Designing a minibinder for L-2-amino-thiazoline-4-carboxylic acid hydrolase

The site on this hydrolase, from the Cyanobacteriota/Melainabacteria group, is a largely helical surface where aromatic rings and methionines lie among charged and polar groups. A binder has to cover the oily parts without leaving the polar ones cut off from water or a partner.

Target sequence: MTTATKQLIESKWNTQKIQEETARLLASQWMAAYGVICEHGEEAIKKFENVKRQEKVAYFKALKVTTPMELVKAMAEFEANVFGSKIEIWGDDKQAHLSYKTCGMWEALKKFGHMSKEQEEKMGAQFENCTSMFAKEFGFKGETKFEGENCATLTFIKE

Starting binder, 65 residues: MTPEEFVEFQRDLQARADSDSDSDSDSDSDSDIARRAQGAVAILLWHGADLDALEVFRDLYERAR

Predicted structure:
Amino acid sequence: MTTATKQLIESKWNTQKIQEETARLLASQWMAAYGVICEHGEEAIKKFENVKRQEKVAYFKALKVTTPMELVKAMAEFEANVFGSKIEIWGDDKQAHLSYKTCGMWEALKKFGHMSKEQEEKMGAQFENCTSMFAKEFGFKGETKFEGENCATLTFIKE
Amino acid sequence: MTPEEFVEFQRDLQARADSDSDSDSDSDSDSDIARRAQGAVAILLWHGADLDALEVFRDLYERAR
């Protein structure tokens, strides 16, 4: 009698493939959820955006981050491992910086072409606001500066 | 981007990401481009992109496809 043969499937993807497939899955799920939320109007959208920020904050607080340098290190480690970003960090317990190396967090966006100056300003303003709101949850001032070819540096300052 | 425009973008992007059958073409398919765009969107959403930032990305995606 031929029985169905069990086949053990183990992880075999390299890191880049895992990162790519995970990002695709995340986008599929987040956009679907965000789309449903959008159907419920602007108050629901704002609540969703706030809850997302609070979950991100909670992740880093669970790592016992208390200084700007600890924060940028944890952020860089997450993004390097999960998204494959190449990041430099420097600073101390009062002020620290996180800089995307030549391509920054915009590397995937560059595959779709260059942003106009207006588009860069719109995107930059959004990320400056996001950085500031995120930093405030740790008692820090947060700033974002764009440096050539859409590279960005985030700065966190303990006030 | 309006909430209604985002819903349309989300549905179109997902449909294109799912739509291609296996193809032996050397060119990037619409589904390959859409799947790469999903990857970029995940990064944008992690960084807190709102509907206005996502509009910038949609415009770039529409130009590239």

All structures and outcomes here are computed from models of the binding interface, and none is measured. Each mutant is made from, and compared with, the working design, meaning the best one so far.

Binder Q10 lies against target M31 and A32, binder L44 against target L109, M123 and F127, and binder L60 against target M115. Would you expect Q10M, L44Y and L60Y, one in each helix, to help the binder engage?

Prediction: No, they should hinder engagement. Y60 hydrogen-bonds to the target backbone, Y44 trades target L109 for W106, and M10 trades target A32 for A27. The first helix loses contact with target G35, which may offset the gains, but no single replacement can be blamed.

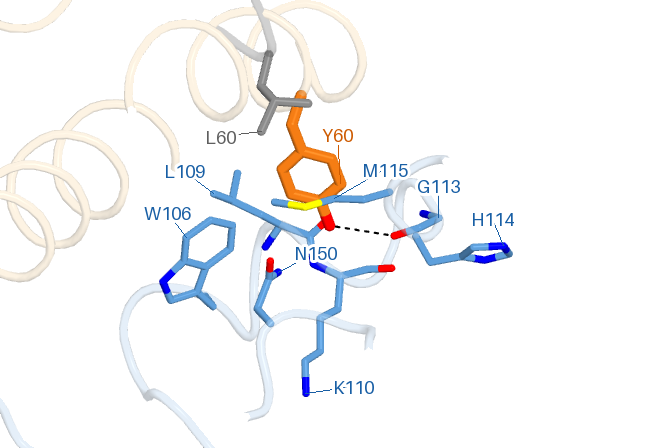
L60Y near target W106, L109 and G113, with the old side chain gray, the new one orange and target residues blue. The close-ups each come from a single predicted structure, whose polar contacts are dashed; only those that persist from model to model count as bonds in the text.

In the second helix, binder V41 touches target A27 and M31, while binder W46 sits among target W30, K56, F60, F78 and F83. Does pairing V41N with W46Y sacrifice binding strength?

Prediction: Yes, a great deal is sacrificed. The mutant cannot be placed reliably on the target. Both replacements bring polar groups to mostly oily surroundings, a plausible cost.

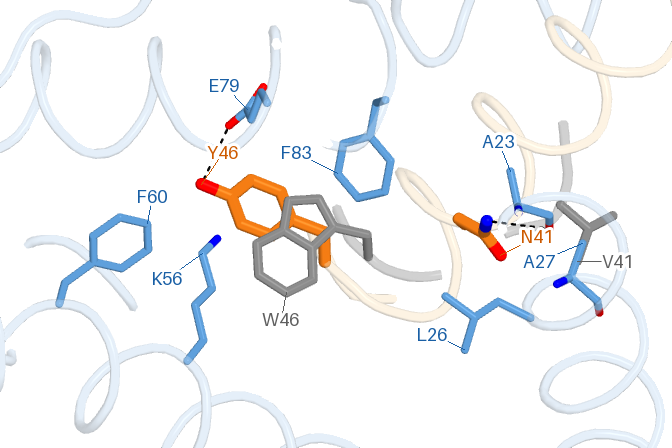
V41N and W46Y near target A27, F60 and F83.

Binder V56, in the third helix, meets target M115, Q119, K122 and M123. With V56H, would the complex be more or less stable?

Prediction: Less stable. Histidine keeps only target K122 and M123, and binder E55 loses its salt bridge to that lysine. A larger, polar ring probably fits less neatly than valine.

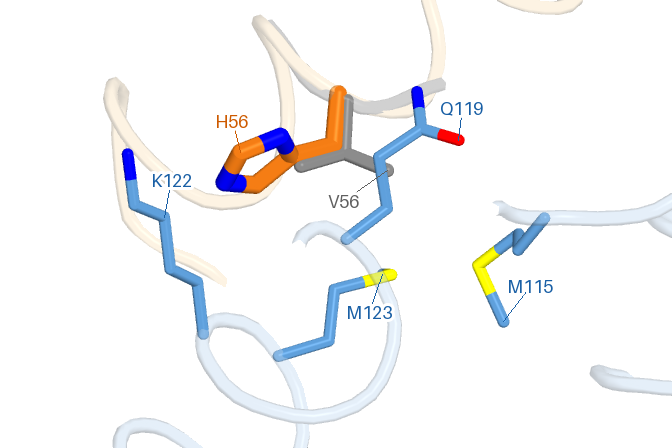
V56H among target M115, Q119, K122 and M123.

Binder L45 rests on target W30 and Y34, binder A49 grazes target Q126 and F127 from a loop, and binder R63 hydrogen-bonds to the backbone of target H114. Should L45I, A49V and R63N help engagement?

Prediction: No, engagement seems unaffected, and the replacements are not kept. I45 loses target Y34 but gains a backbone hydrogen bond to target K52, V49 stays peripheral, and N63 has no steady partner. Gains and losses may cancel.

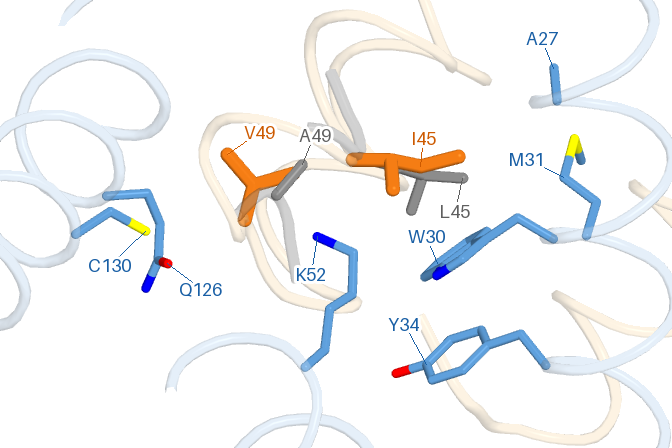
L45I and A49V near target W30, Y34, K52 and Q126.

Binder L44 reaches from the second helix to target L109, M123 and F127. Does L44I sacrifice binding strength?

Prediction: Yes, strength is sacrificed. Isoleucine touches target M105 and L109 but misses M123 and F127. The two side chains are isomers, so shape is the likely cause, with isoleucine branching closer to the backbone.

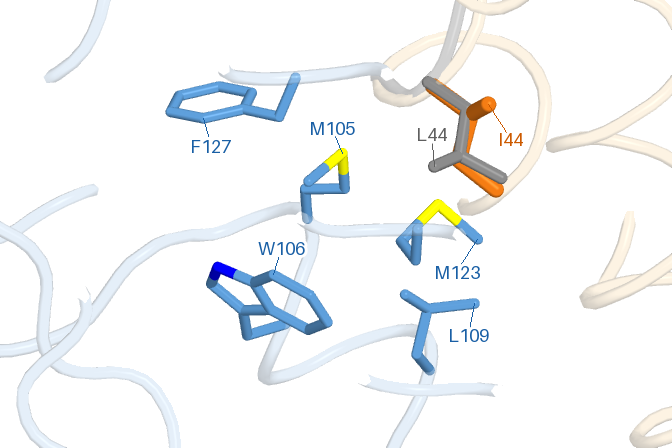
L44I among target M105, L109, M123 and F127.

Binder Q14, in the first helix, hydrogen-bonds to target S28, and the loop backbone at binder G48 bonds to target Q126. Would Q14R and G48L make the complex more or less stable?

Prediction: Far less stable. No dependable binding arrangement emerges. The loop may need glycine's backbone freedom, although the new arginine could also be responsible.

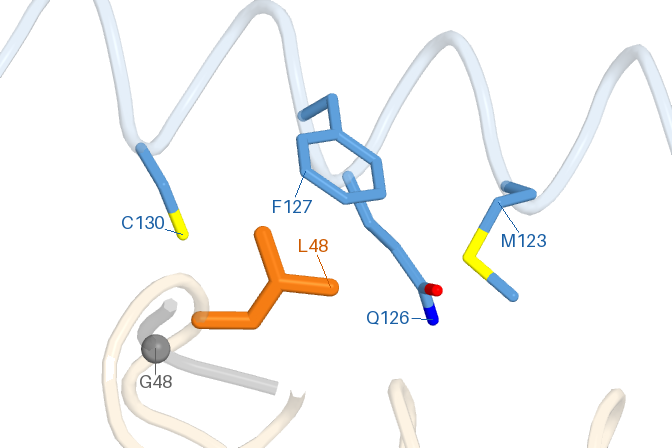
G48L near target Q126, F127 and C130.

Binder L51 starts the third helix against target Y34 and C38. Would you expect L51W to help the binder engage?

Prediction: No, it should hinder engagement. Tryptophan keeps target Y34 and trades C38 for I45, while binder F6, Q10 and V41 lose contacts. The bulky ring may nudge the neighboring helices out of position.

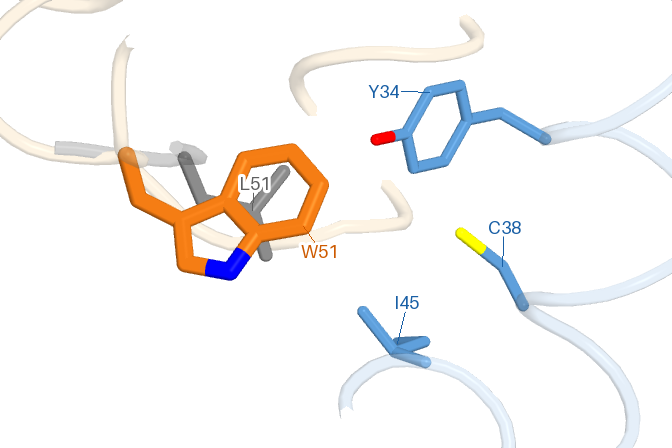
L51W beside target Y34, C38 and I45.

Binder A42, in the second helix, faces target A23, L26 and A27. Does A42Q cost binding strength?

Prediction: No, strength is preserved, though the working design stays unchanged. Glutamine retains target L26 and A27, suggesting room for a longer side chain. Binder H47 loses its hydrogen bond to target E79 without an evident net penalty.

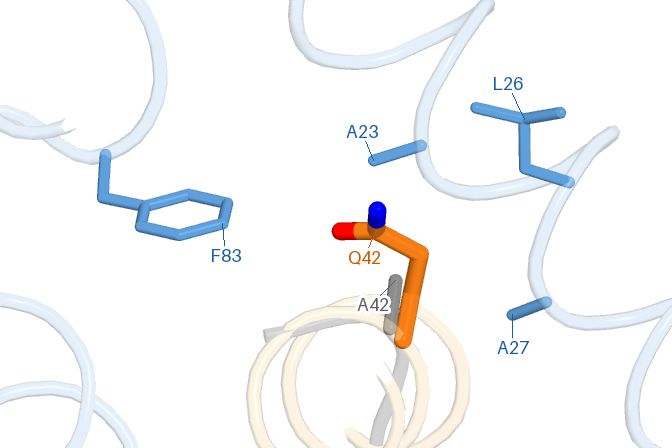
A42Q beside target A23, L26 and A27.

Binder H47 hydrogen-bonds to target E79 and touches target Y100, M105 and F127, while binder G48 and R63 bond to target Q126 and H114, respectively. With H47V, G48W and R63M, would the complex be more or less stable?

Prediction: Much less stable. The binder's placement is too uncertain to read contacts from. Losing glycine is again a suspect, but two hydrogen-bonding side chains go with it.

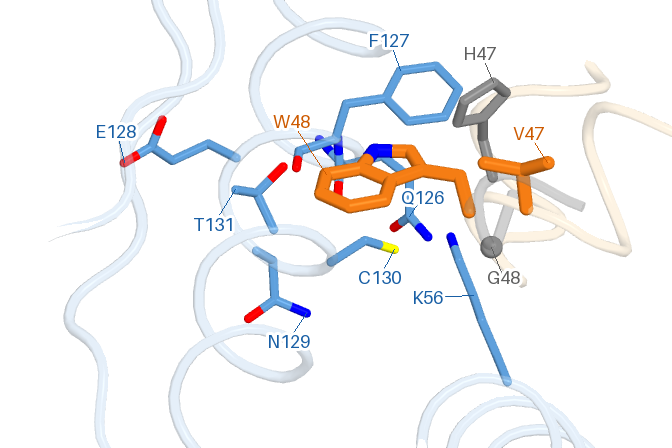
H47V and G48W, overlaid on the working design's pose, near target K56, Q126 and F127.

Binder W46 occupies the aromatic pocket around target W30, F78 and F83, and binder F57 leans on target L109 and F112. Should W46M and F57W help engagement?

Prediction: No, they should hinder it severely. The model finds no convincing fit. Removing a ring from one hydrophobic patch and crowding another are both possible causes.

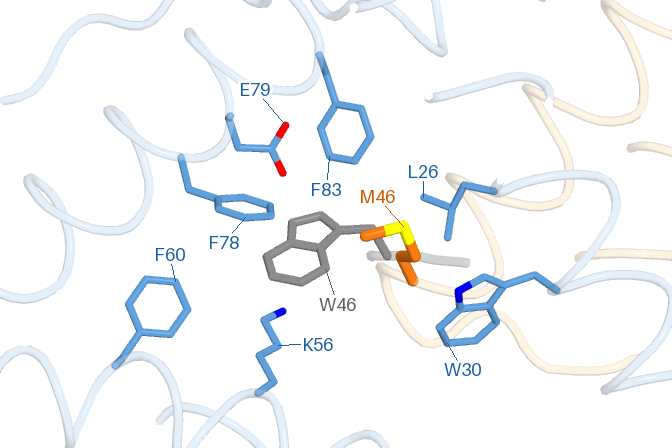
W46M among target W30, F60, F78 and F83.

Binder W46 also touches target F60 and K56 in that pocket, with a backbone hydrogen bond to the lysine. Does W46F alone sacrifice binding strength?

Prediction: No, strength improves, and W46F enters the working design. Phenylalanine keeps the backbone bond and most neighbors, trading target F60 for E79. A smaller, wholly nonpolar ring probably settles more easily among the target's aromatics.

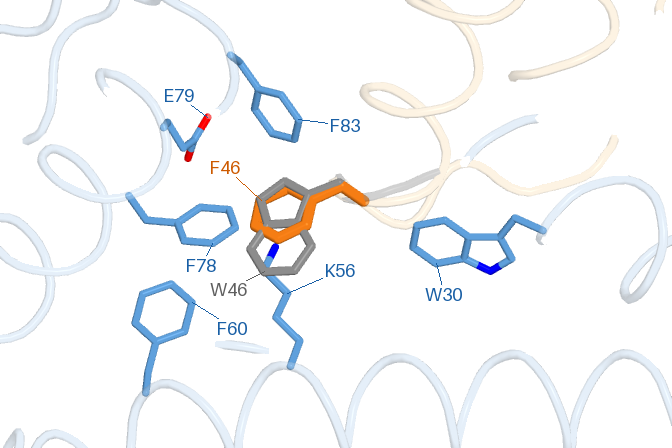
W46F among target W30, K56, F78, E79 and F83.

In the second helix, binder Q38 now hydrogen-bonds to target R24, and binder I43 contacts target F83, G104 and M105. Would Q38R and I43L leave the complex more or less stable?

Prediction: Less stable. R38 only brushes target S28 and M31, and L43 keeps just target M105. Exchanging a hydrogen-bond partner of target R24 for a like charge may hurt, but the replacements are not tested separately.

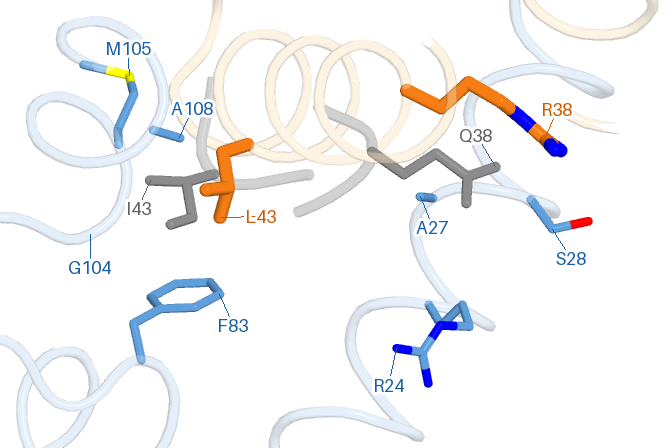
Q38R and I43L near target R24, S28, F83 and M105.

Binder L44 lies against target M105 and M123 in the working design. Would you expect L44M to help engagement?

Prediction: No, it should hinder engagement. Methionine touches the same residues, so the contacts do not explain the result. Its more flexible chain may cost more to hold still.

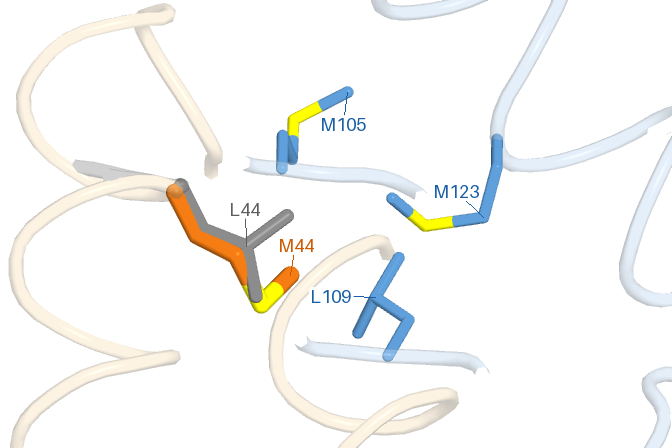
L44M beside target M105, L109 and M123.

Binder D50 rests against target Q126 from the loop between the second and third helices. Does D50G sacrifice binding strength?

Prediction: No, strength is preserved, but the replacement is not carried forward. Binder G50 and A53 form backbone hydrogen bonds to target Q126 as binder G48 loses its own, apparently an even exchange.

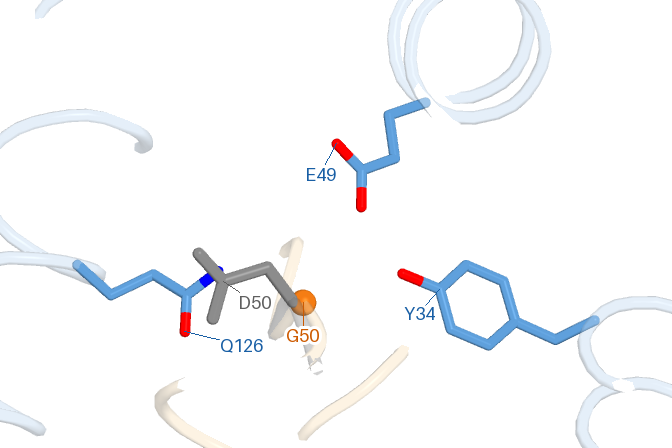
D50G near target Y34, E49 and Q126.

Binder A40 scarcely reaches target A108, while binder I43, a helical turn away, meets target F83, G104 and M105. If A40V and I43L went in, would the complex be more or less stable?

Prediction: More stable, and both join the working design. V40 contacts target A108, L109 and F112, and L43 retains target F83 and M105. Valine plausibly fills hydrophobic space that alanine leaves open, though its contribution is not isolated.

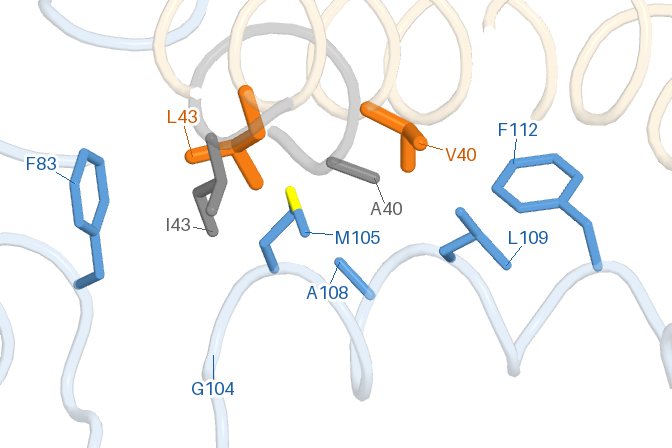
A40V and I43L near target F83, M105, A108, L109 and F112.

Along the second helix, binder Q38 now touches target S28 and M31. Binder G39 skims target A27, and binder A42 rests on it. Should Q38R, G39F and A42G help engagement?

Prediction: Yes, they should help, and all three are kept. F39 spans target A23, R24 and A108, R38 lies along target M31, and G42 makes only glancing contact. The new ring may supply the gain by bridging two target helices, but the three effects cannot be separated.

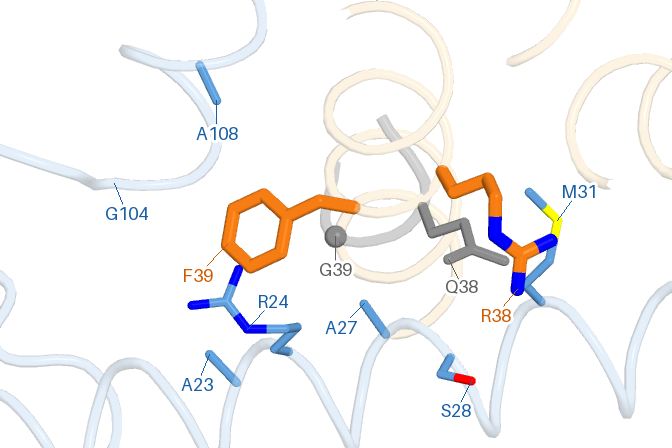
G39F and Q38R near target A23, R24, M31 and A108.

The best design overall carries Q38R, G39F, A40V, A42G, I43L and W46F, all in the second helix. It is predicted to bind far better than the starting binder, with a confidently modelled interface.

Final sequence: MTPEEFVEFQRDLQARADSDSDSDSDSDSDSDIARRARFVVGLLLFHGADLDALEVFRDLYERAR

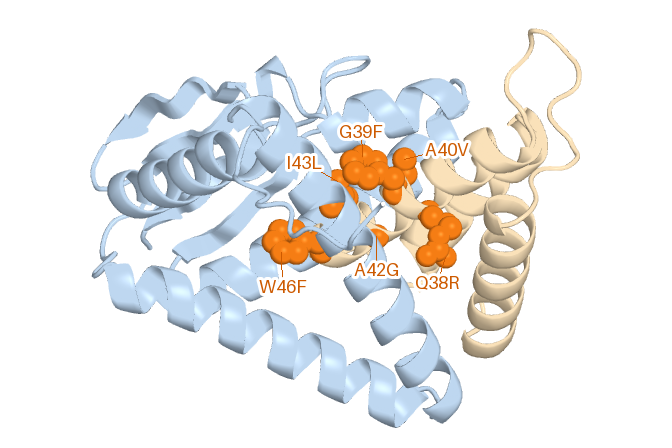
The final complex, with the target pale blue, the binder pale orange and the replaced side chains as orange spheres.

The predictions favor a second helix with closely fitted hydrophobic side chains. That means phenylalanine at binder position 46, among target W30, F78 and F83, and leucine at 44, against target M105, L109 and F127. Binder V40 with L43, and F39 with R38 and G42, are favored as groups that add contact around target A108. Both Q38R and I43L also occur in a poorer mutant, so neither is a proven gain alone.

The flanking helices keep their starting residues, with binder F6 and L51 on target Y34, binder V56 by target M115 and M123, binder F57 on target L109 and F112, and binder E55 paired with target K122.

In the binder, the predictions disfavor isoleucine or methionine at 44, tryptophan at 51 and histidine at 56. Less certainly, because the evidence comes from combined replacements, they favor keeping glycine at 48 and avoiding polar side chains at 41 and 46.